Researcher: The target is a putative pre-16S rRNA nuclease from Gammaproteobacteria.

Target sequence: MTTPTLILALDFGVKKMGMALGNTLTADARPFDILAMDNGQPDWDNLLGIIEQWRIDVVVVGLPLNMDGTDSMLSKRAAKFARRLAHRLGERHLPVQVYMYDERLSSHEARMMAWERGWIKHERDPIDDVSACLLVDGYFNSPELARYVGSYHDNEQKGKD

Starting minibinder: SEEEYRKKYEKLMKILNKAEKLSKKELEKALKKTKKIIKKVSGELKEQFLKLYGQLKFFEMDK

Backbone model:
């Protein structure tokens, strides 16, 4: 009798961010929306409002590492975004856990799966929210590979001393 | 009573467990019932129904 959990996956980008929802009840992922970003910044009230309204339990932010596992410029920005998100969730006292998930673990197989599931119709279709679905799948299949960023109850990440 | 709302929660959870098979109208009916309960409860019980509401919306949004 496990309580179902909603997961919000975020495919961070400087100009746009793909979003997907995941449901532990069915292990199902669905494209949700693509949010406009202003130099890596969302409309914070909008994003936090979505998280609150849907009672999201976990947020998973993609970590776009270089293929050799080193940080890219985008991965450093994604990590900063994830820490800011965790901080803002804490300011609102929302009990949300924030993780990052290595995007290299989202494979060519996941794009083929998006083809099979009809989430994309053409090879060059925009897949930002579909890419966020791959983060949900990764998290469901291998949650131990997720990198914890913070939560409302995590004083270490929020600098409370 | 709290026992009455716990029974309502269990009933709605059974609906949620079959939500993939429900029509849009059936899900909308469950959403309306859940929303009415949310207006009448507080604290941890309210949060439980709010989570259930989000779960029902997940299934309803694709119908």
């Amino acid at each position: 009798m496990t309580t179902p959990t909603l997961i919000l996956a975020l495919d961070f980008g400087v100009k746009k961010m793909g979003m997907a929802l995941g449901n532990t009840l069915t292990a199902d992922a669905r494209p949700f929306d693509i949010l406009a970003m202003d130099n890596g910044q969302p409309d914070w009230d909008n994003l936090l409002g979505i998280i609150e309204q849907w009672r999201i339990d976990v947020v998973v932010v993609g970590l776009p590492l270089n293929m050799d596992g080193t940080d890219s410029m985008l991965s450093k920005r994604a990590a900063k975004f994830a820490r800011r998100l965790a901080h803002r969730l804490g300011e609102r006292h929302l009990p949300v856990q924030v993780y990052m998930y290595d995007e290299r673990l989202s494979s060519h197989e996941a794009r083929m799966m998006a083809w099979e599931r009809g989430w994309i119709k053409h090879e060059r279709d925009p897949i930002d929210d579909v890419s966020a679905c791959l983060l949900v799948d990764g998290y469901f299949n291998s949650p131990e590979l997720a990198r914890y960023v913070g939560s409302y109850h995590d004083n270490e990440q929020k600098g409370k001393d | 009573s709290e026992e009455e709302y716990r029974k309502k929660y269990e009933k709605l959870m059974k609906i949620l467990n079959k939500a993939e098979k429900l029509s849009k109208k059936e899900l909308e009916k469950a959403l309306k019932k859940t929303k009415k309960i949310i207006k009448k409860v507080s604290g941890e019980l309210k949060e439980q129904f709010l989570k259930l509401y989000g779960q029902l919306k997940f299934f309803e949004m694709d119908k």

Modeller: All structures and binding outcomes here are computed, not measured.

Researcher: In the binder, L16 on helix 1 rests against target L25, and K51 on helix 3 forms a salt bridge with target D57. What does L16S+K51A do?

Modeller: Predicted binding is greatly reduced, and no reliable pose emerges. Losing either the hydrophobic contact or the charge pair could be responsible. The starting design stays.

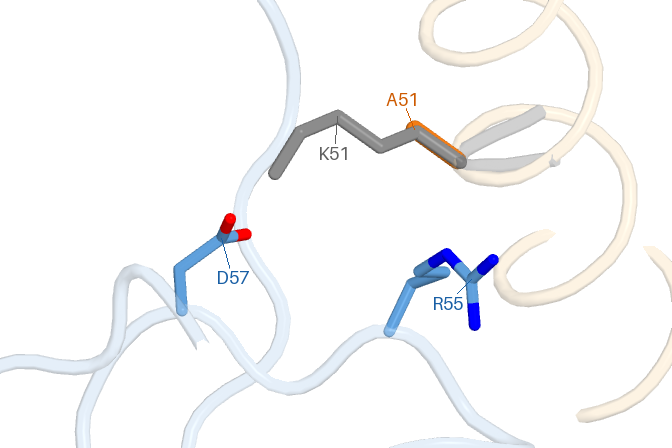
K51A overlaid on the earlier pose near target R55 and D57, with the old side chain gray, the new one orange and target residues blue. In every panel, a dashed line is a polar contact in that particular model; only those that persist from model to model count as bonds in the text.

Researcher: Binder E47, on helix 3, makes a salt bridge with target R55. How about E47R?

Modeller: It scores below the start, and its placement is uncertain. Two arginines would likely repel where opposite charges attracted.

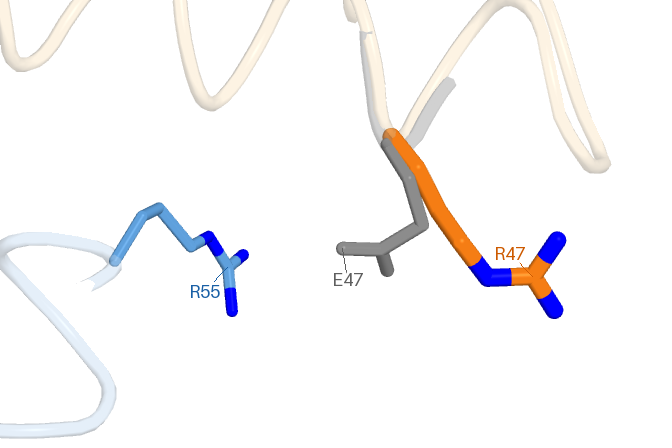
E47R beside target R55.

Researcher: And L16P+K51F, again changing the binder's partners for target L25 and D57?

Modeller: Computed binding goes down sharply, with no dependable pose. Proline may disrupt helix 1, and phenylalanine cannot form a salt bridge, but their effects cannot be separated.

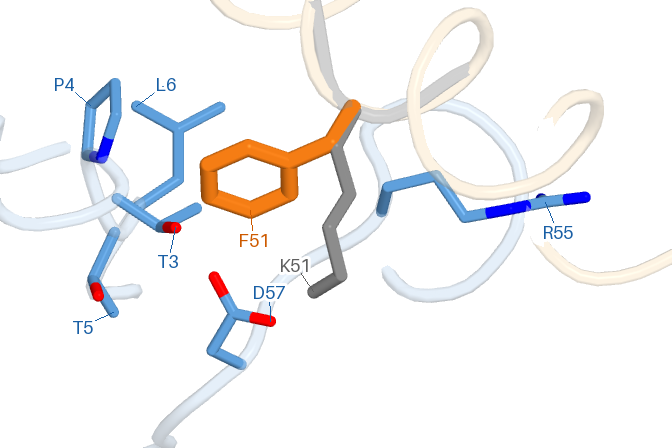
K51F overlaid on the earlier pose near target P4, R55 and D57.

Researcher: D62, in the binder's terminal loop, lies against target R30 and pairs with its charge. What happens with D62N?

Modeller: Predicted binding is essentially unchanged, so D62 stays. Asparagine only grazes target R30 and P31, suggesting that this salt bridge contributes little.

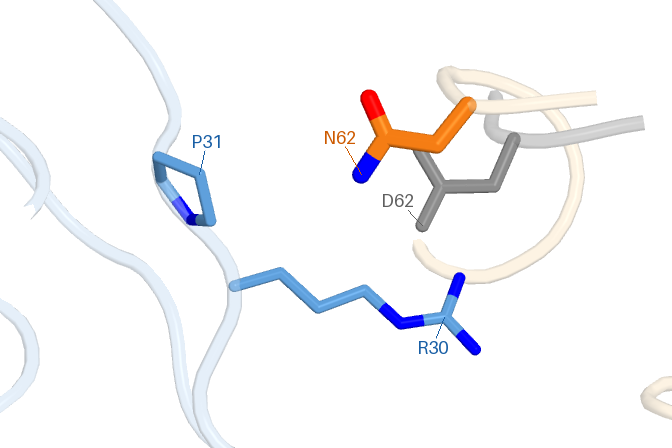
D62N with target R30 and P31.

Researcher: Binder F58, on helix 3, nestles against target L6, L21, G22, N23, D28 and R30, with a backbone hydrogen bond to R30. What about L16Y+F58Y, which also changes the contact with target L25?

Modeller: That mutant scores below the start and has no trustworthy pose. The added hydroxyl at 58 or the extra bulk at 16 may fit poorly.

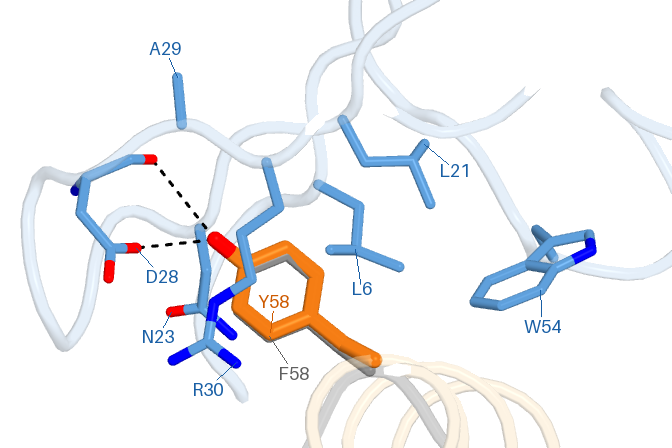
F58Y among target L6, L21, N23, D28 and R30.

Researcher: What does F58D do at that same site around target L6 and L21?

Modeller: Predicted binding is strongly reduced, and the binder cannot be placed with confidence. Aspartate probably suffers from putting a negative charge among leucines and near target D28.

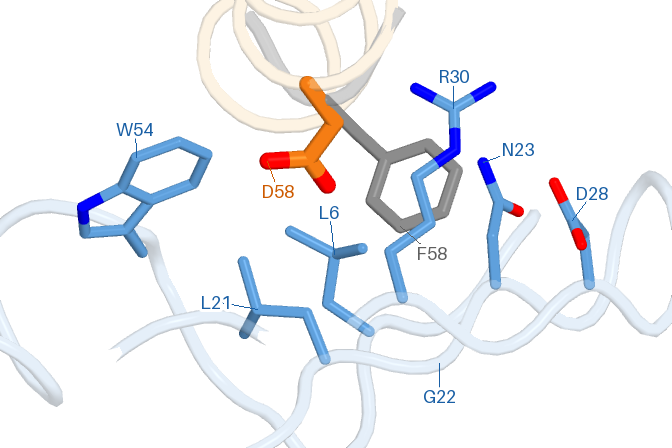
F58D overlaid on the earlier pose near target L6, L21 and D28.

Researcher: And F58G, which removes the side chain from that site?

Modeller: It scores far below the start, again without a reliable pose. No charge is introduced, so losing the ring's packing may be enough, though glycine can also weaken a helix.

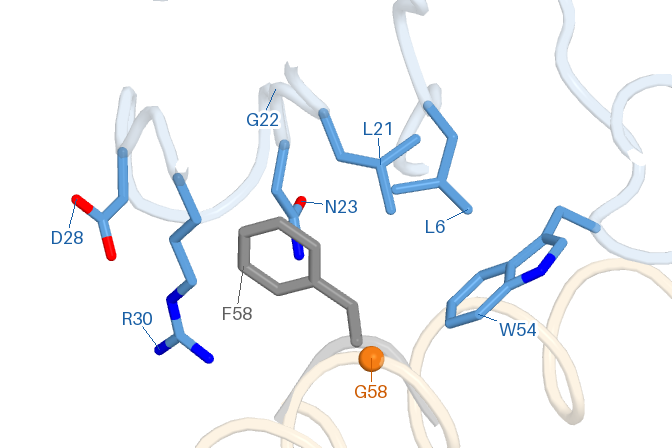
F58G overlaid on the earlier pose near target L6, L21 and N23.

Researcher: Binder F59, on helix 3, touches target L25 and T26. How does K51N+F59N fare, also replacing the partner of target D57?

Modeller: Computed binding goes down steeply, leaving the pose unresolved. Asparagine supplies neither lysine's charge nor phenylalanine's nonpolar surface, and either loss might matter.

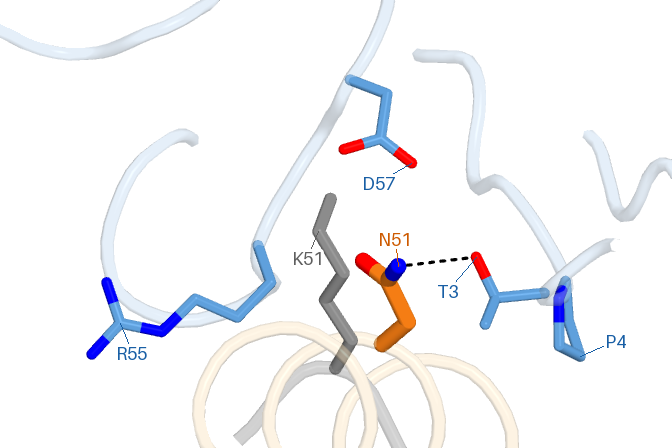
K51N near target T3, P4, R55 and D57.

Researcher: What about L16R+D62E, at the binder positions touching target L25 and R30?

Modeller: It scores about level with the start and is not kept. E62 preserves the salt bridge, while R16 only brushes target P4 and L25. Binder Q55 loses its contact with target L6 and its hydrogen bond to N23. Leucine at 16 appears dispensable, at least in this pairing.

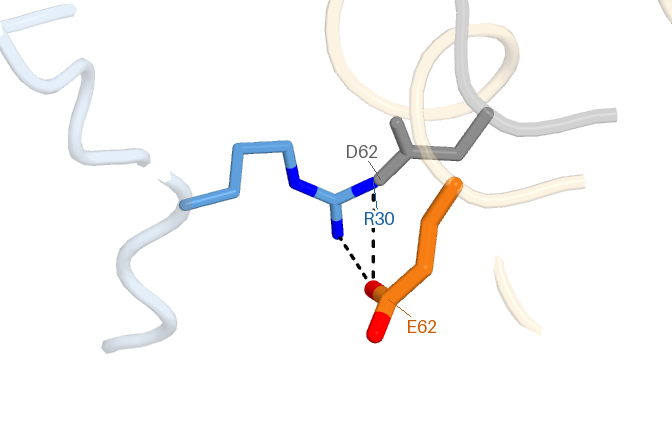
D62E beside target R30.

Researcher: What if F58R replaces the ring lying between target L6, L21 and R30?

Modeller: Predicted binding is heavily reduced, with no convincing pose. Arginine is large but charged and flexible, so the site probably needs a nonpolar ring more than mere size.

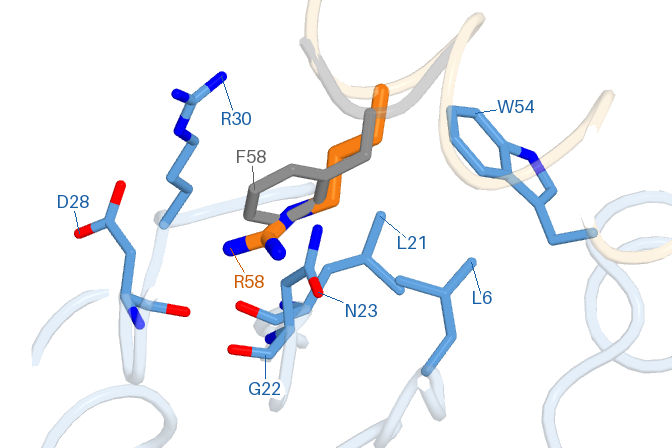
F58R overlaid on the earlier pose near target L6, L21, D28 and R30.

Researcher: E47D shortens the binder side chain that pairs with target R55. What follows?

Modeller: Computed binding hardly moves, and E47 stays. Aspartate keeps the salt bridge, although binder M61 loses contact with target W54. Charge seems more important than length here.

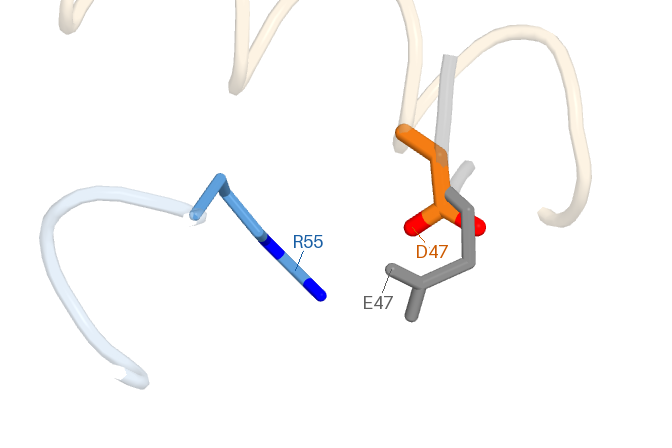
E47D beside target R55.

Researcher: Binder G54, on helix 3, makes only faint contact with target L6 and W54. What does G54Y do?

Modeller: Predicted binding is improved, making this the best design so far. Tyrosine lies against target Q53 and W54 and hydrogen bonds to Q53, while binder Q55 loses its bond to target N23. The ring likely fills space that glycine left empty, and may also steady the helix.

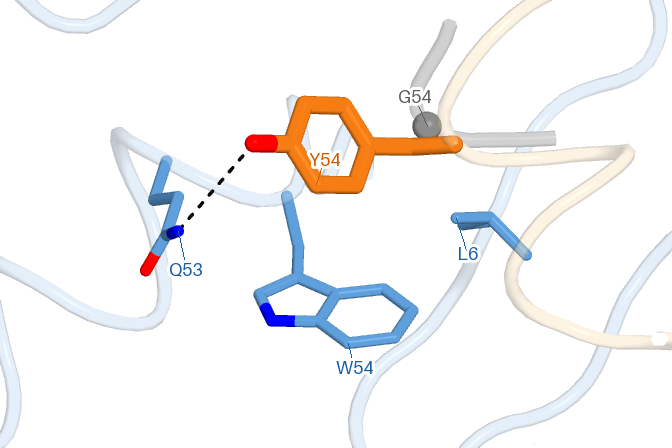
G54Y with target L6, Q53 and W54.

Researcher: In that design, binder M61 on helix 3 touches target L21, R30 and F32. How about adding M61F?

Modeller: It scores below the best design so far and is set aside. The ring touches target R30, F32 and W54 but leaves L21, while binder L16 gains target P4. Losing L21 may be the cost.

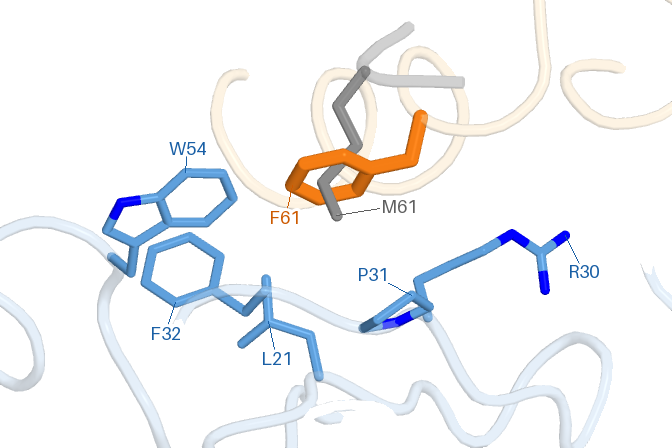
M61F among target L21, R30, F32 and W54.

Researcher: Binder N17, on helix 1, scarcely reaches target L25. What about N17Y+M61F on the G54Y design, changing the contact with target L21, R30 and F32 too?

Modeller: Computed binding goes up, and both substitutions join the best design so far. Y17 packs against target M1 and L25 and hydrogen bonds to the T2 backbone. F61 now touches target L21 as well as R30, F32 and W54. Binder M13 and K14 gain target M1 and L16 gains P4, while M13 loses P4 and F58 loses L6. Since M61F alone scores lower, N17Y appears to make the difference, perhaps by holding the target's N-terminus, though it is not tested without F61.

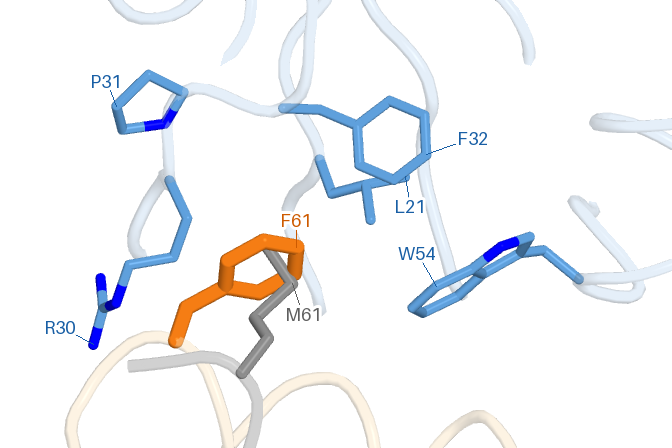
M61F, in the N17Y+M61F mutant, among target L21, R30, F32 and W54.

Researcher: Binder L16 now rests on target P4 and L25. What does L16F do?

Modeller: The mutant scores far below the best design so far. Phenylalanine touches the same residues, but binder K14 and Y17 lose target M1, and Y17 loses its bond to T2. The bulkier ring may dislodge the target's N-terminus.

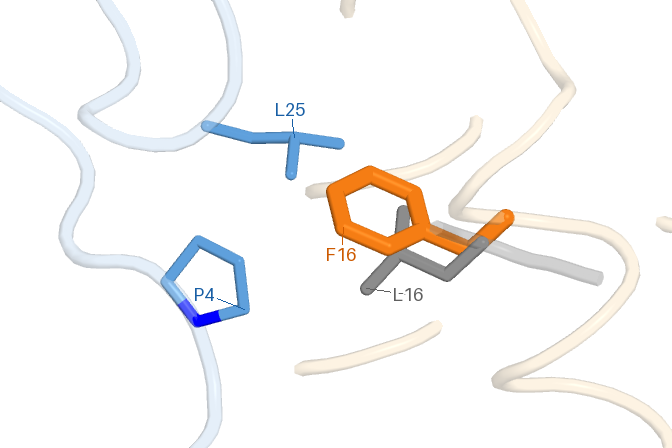
L16F with target P4 and L25.

Researcher: And E47Q, at the binder's salt bridge with target R55?

Modeller: Predicted binding is reduced, so E47 remains. Glutamine offers R55 only a hydrogen bond. With aspartate tolerated and arginine disfavored, negative charge seems to be what counts.

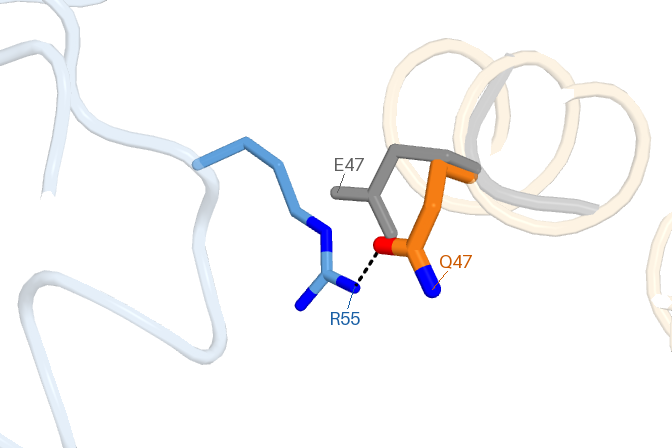
E47Q beside target R55.

Researcher: Binder L50, on helix 3, lies against target R55. What about L16A+L50D, which also alters the contact with target P4 and L25?

Modeller: Predicted binding is about the same, and neither substitution is kept. A16 hardly reaches target L25, while D50 stays against R55 and adds a salt bridge. Binder E20 pairs with target R30, M13 regains P4, and Y54 bonds to the Q53 backbone. However, binder K14 and Y17 lose target M1, and Y9 loses its bond to T3. Gains and losses may cancel.

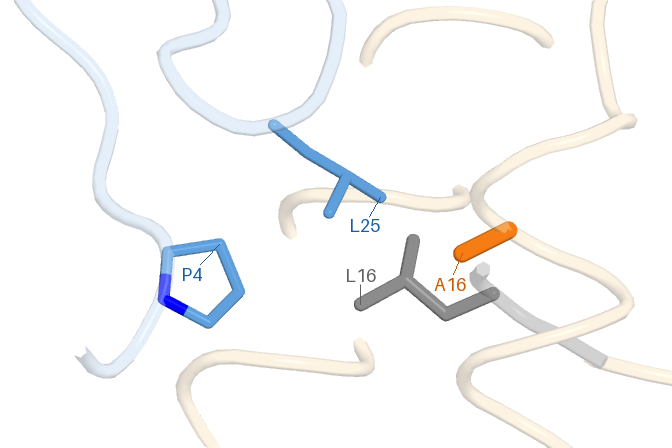
L16A with target P4 and L25.

Researcher: In the best design so far, binder Y9 on helix 1 hydrogen bonds to target T3. What happens with Y9F?

Modeller: It scores above that design and is kept. F9 only skims T3, but binder E20 gains contact with target T26, and F58 recovers target L6 and its backbone bond to R30. The binder may settle differently, though the local contacts do not explain the gain.

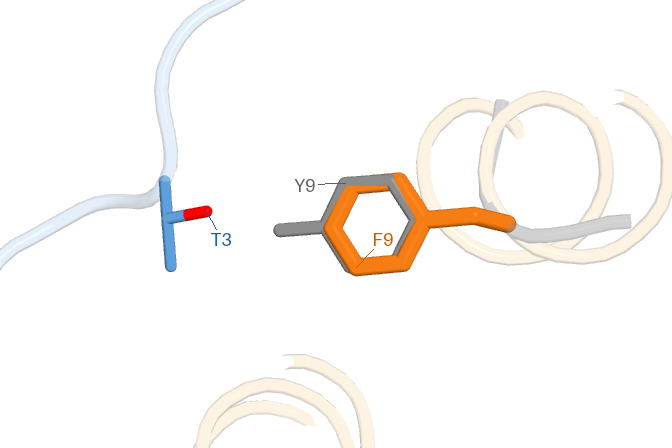
Y9F beside target T3.

Researcher: Which design comes out best overall?

Modeller: The one carrying Y9F+N17Y+G54Y+M61F, which scores far above the start and has a confidently predicted interface.

Final sequence: SEEEYRKKFEKLMKILYKAEKLSKKELEKALKKTKKIIKKVSGELKEQFLKLYYQLKFFEFDK

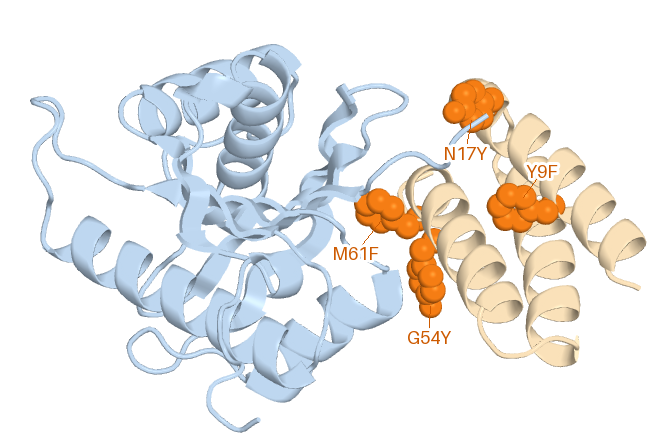
The final complex, with the target pale blue, the binder pale orange and side chains that differ from the start as orange spheres.

Researcher: What does this target want from a binder?

Modeller: On helix 3, the predictions favor phenylalanine at 58 against target L6, L21 and R30, tyrosine at 54 against target Q53 and W54, and an acidic residue at 47 facing target R55. On helix 1, they favor tyrosine at 17 against the target's N-terminus and L25, and phenylalanine over tyrosine at 9. Phenylalanine at 61 is supported only alongside Y17. Binder K51 and F59 seem worth keeping, though they are changed only in double mutants, while position 62 appears tolerant.

The predictions disfavor charged residues or glycine at 58 and loss of the negative charge at 47. At 16, leucine is the safest choice: alanine and arginine are tolerated in the pairs tried, but every mutant with an aromatic ring there scores lower.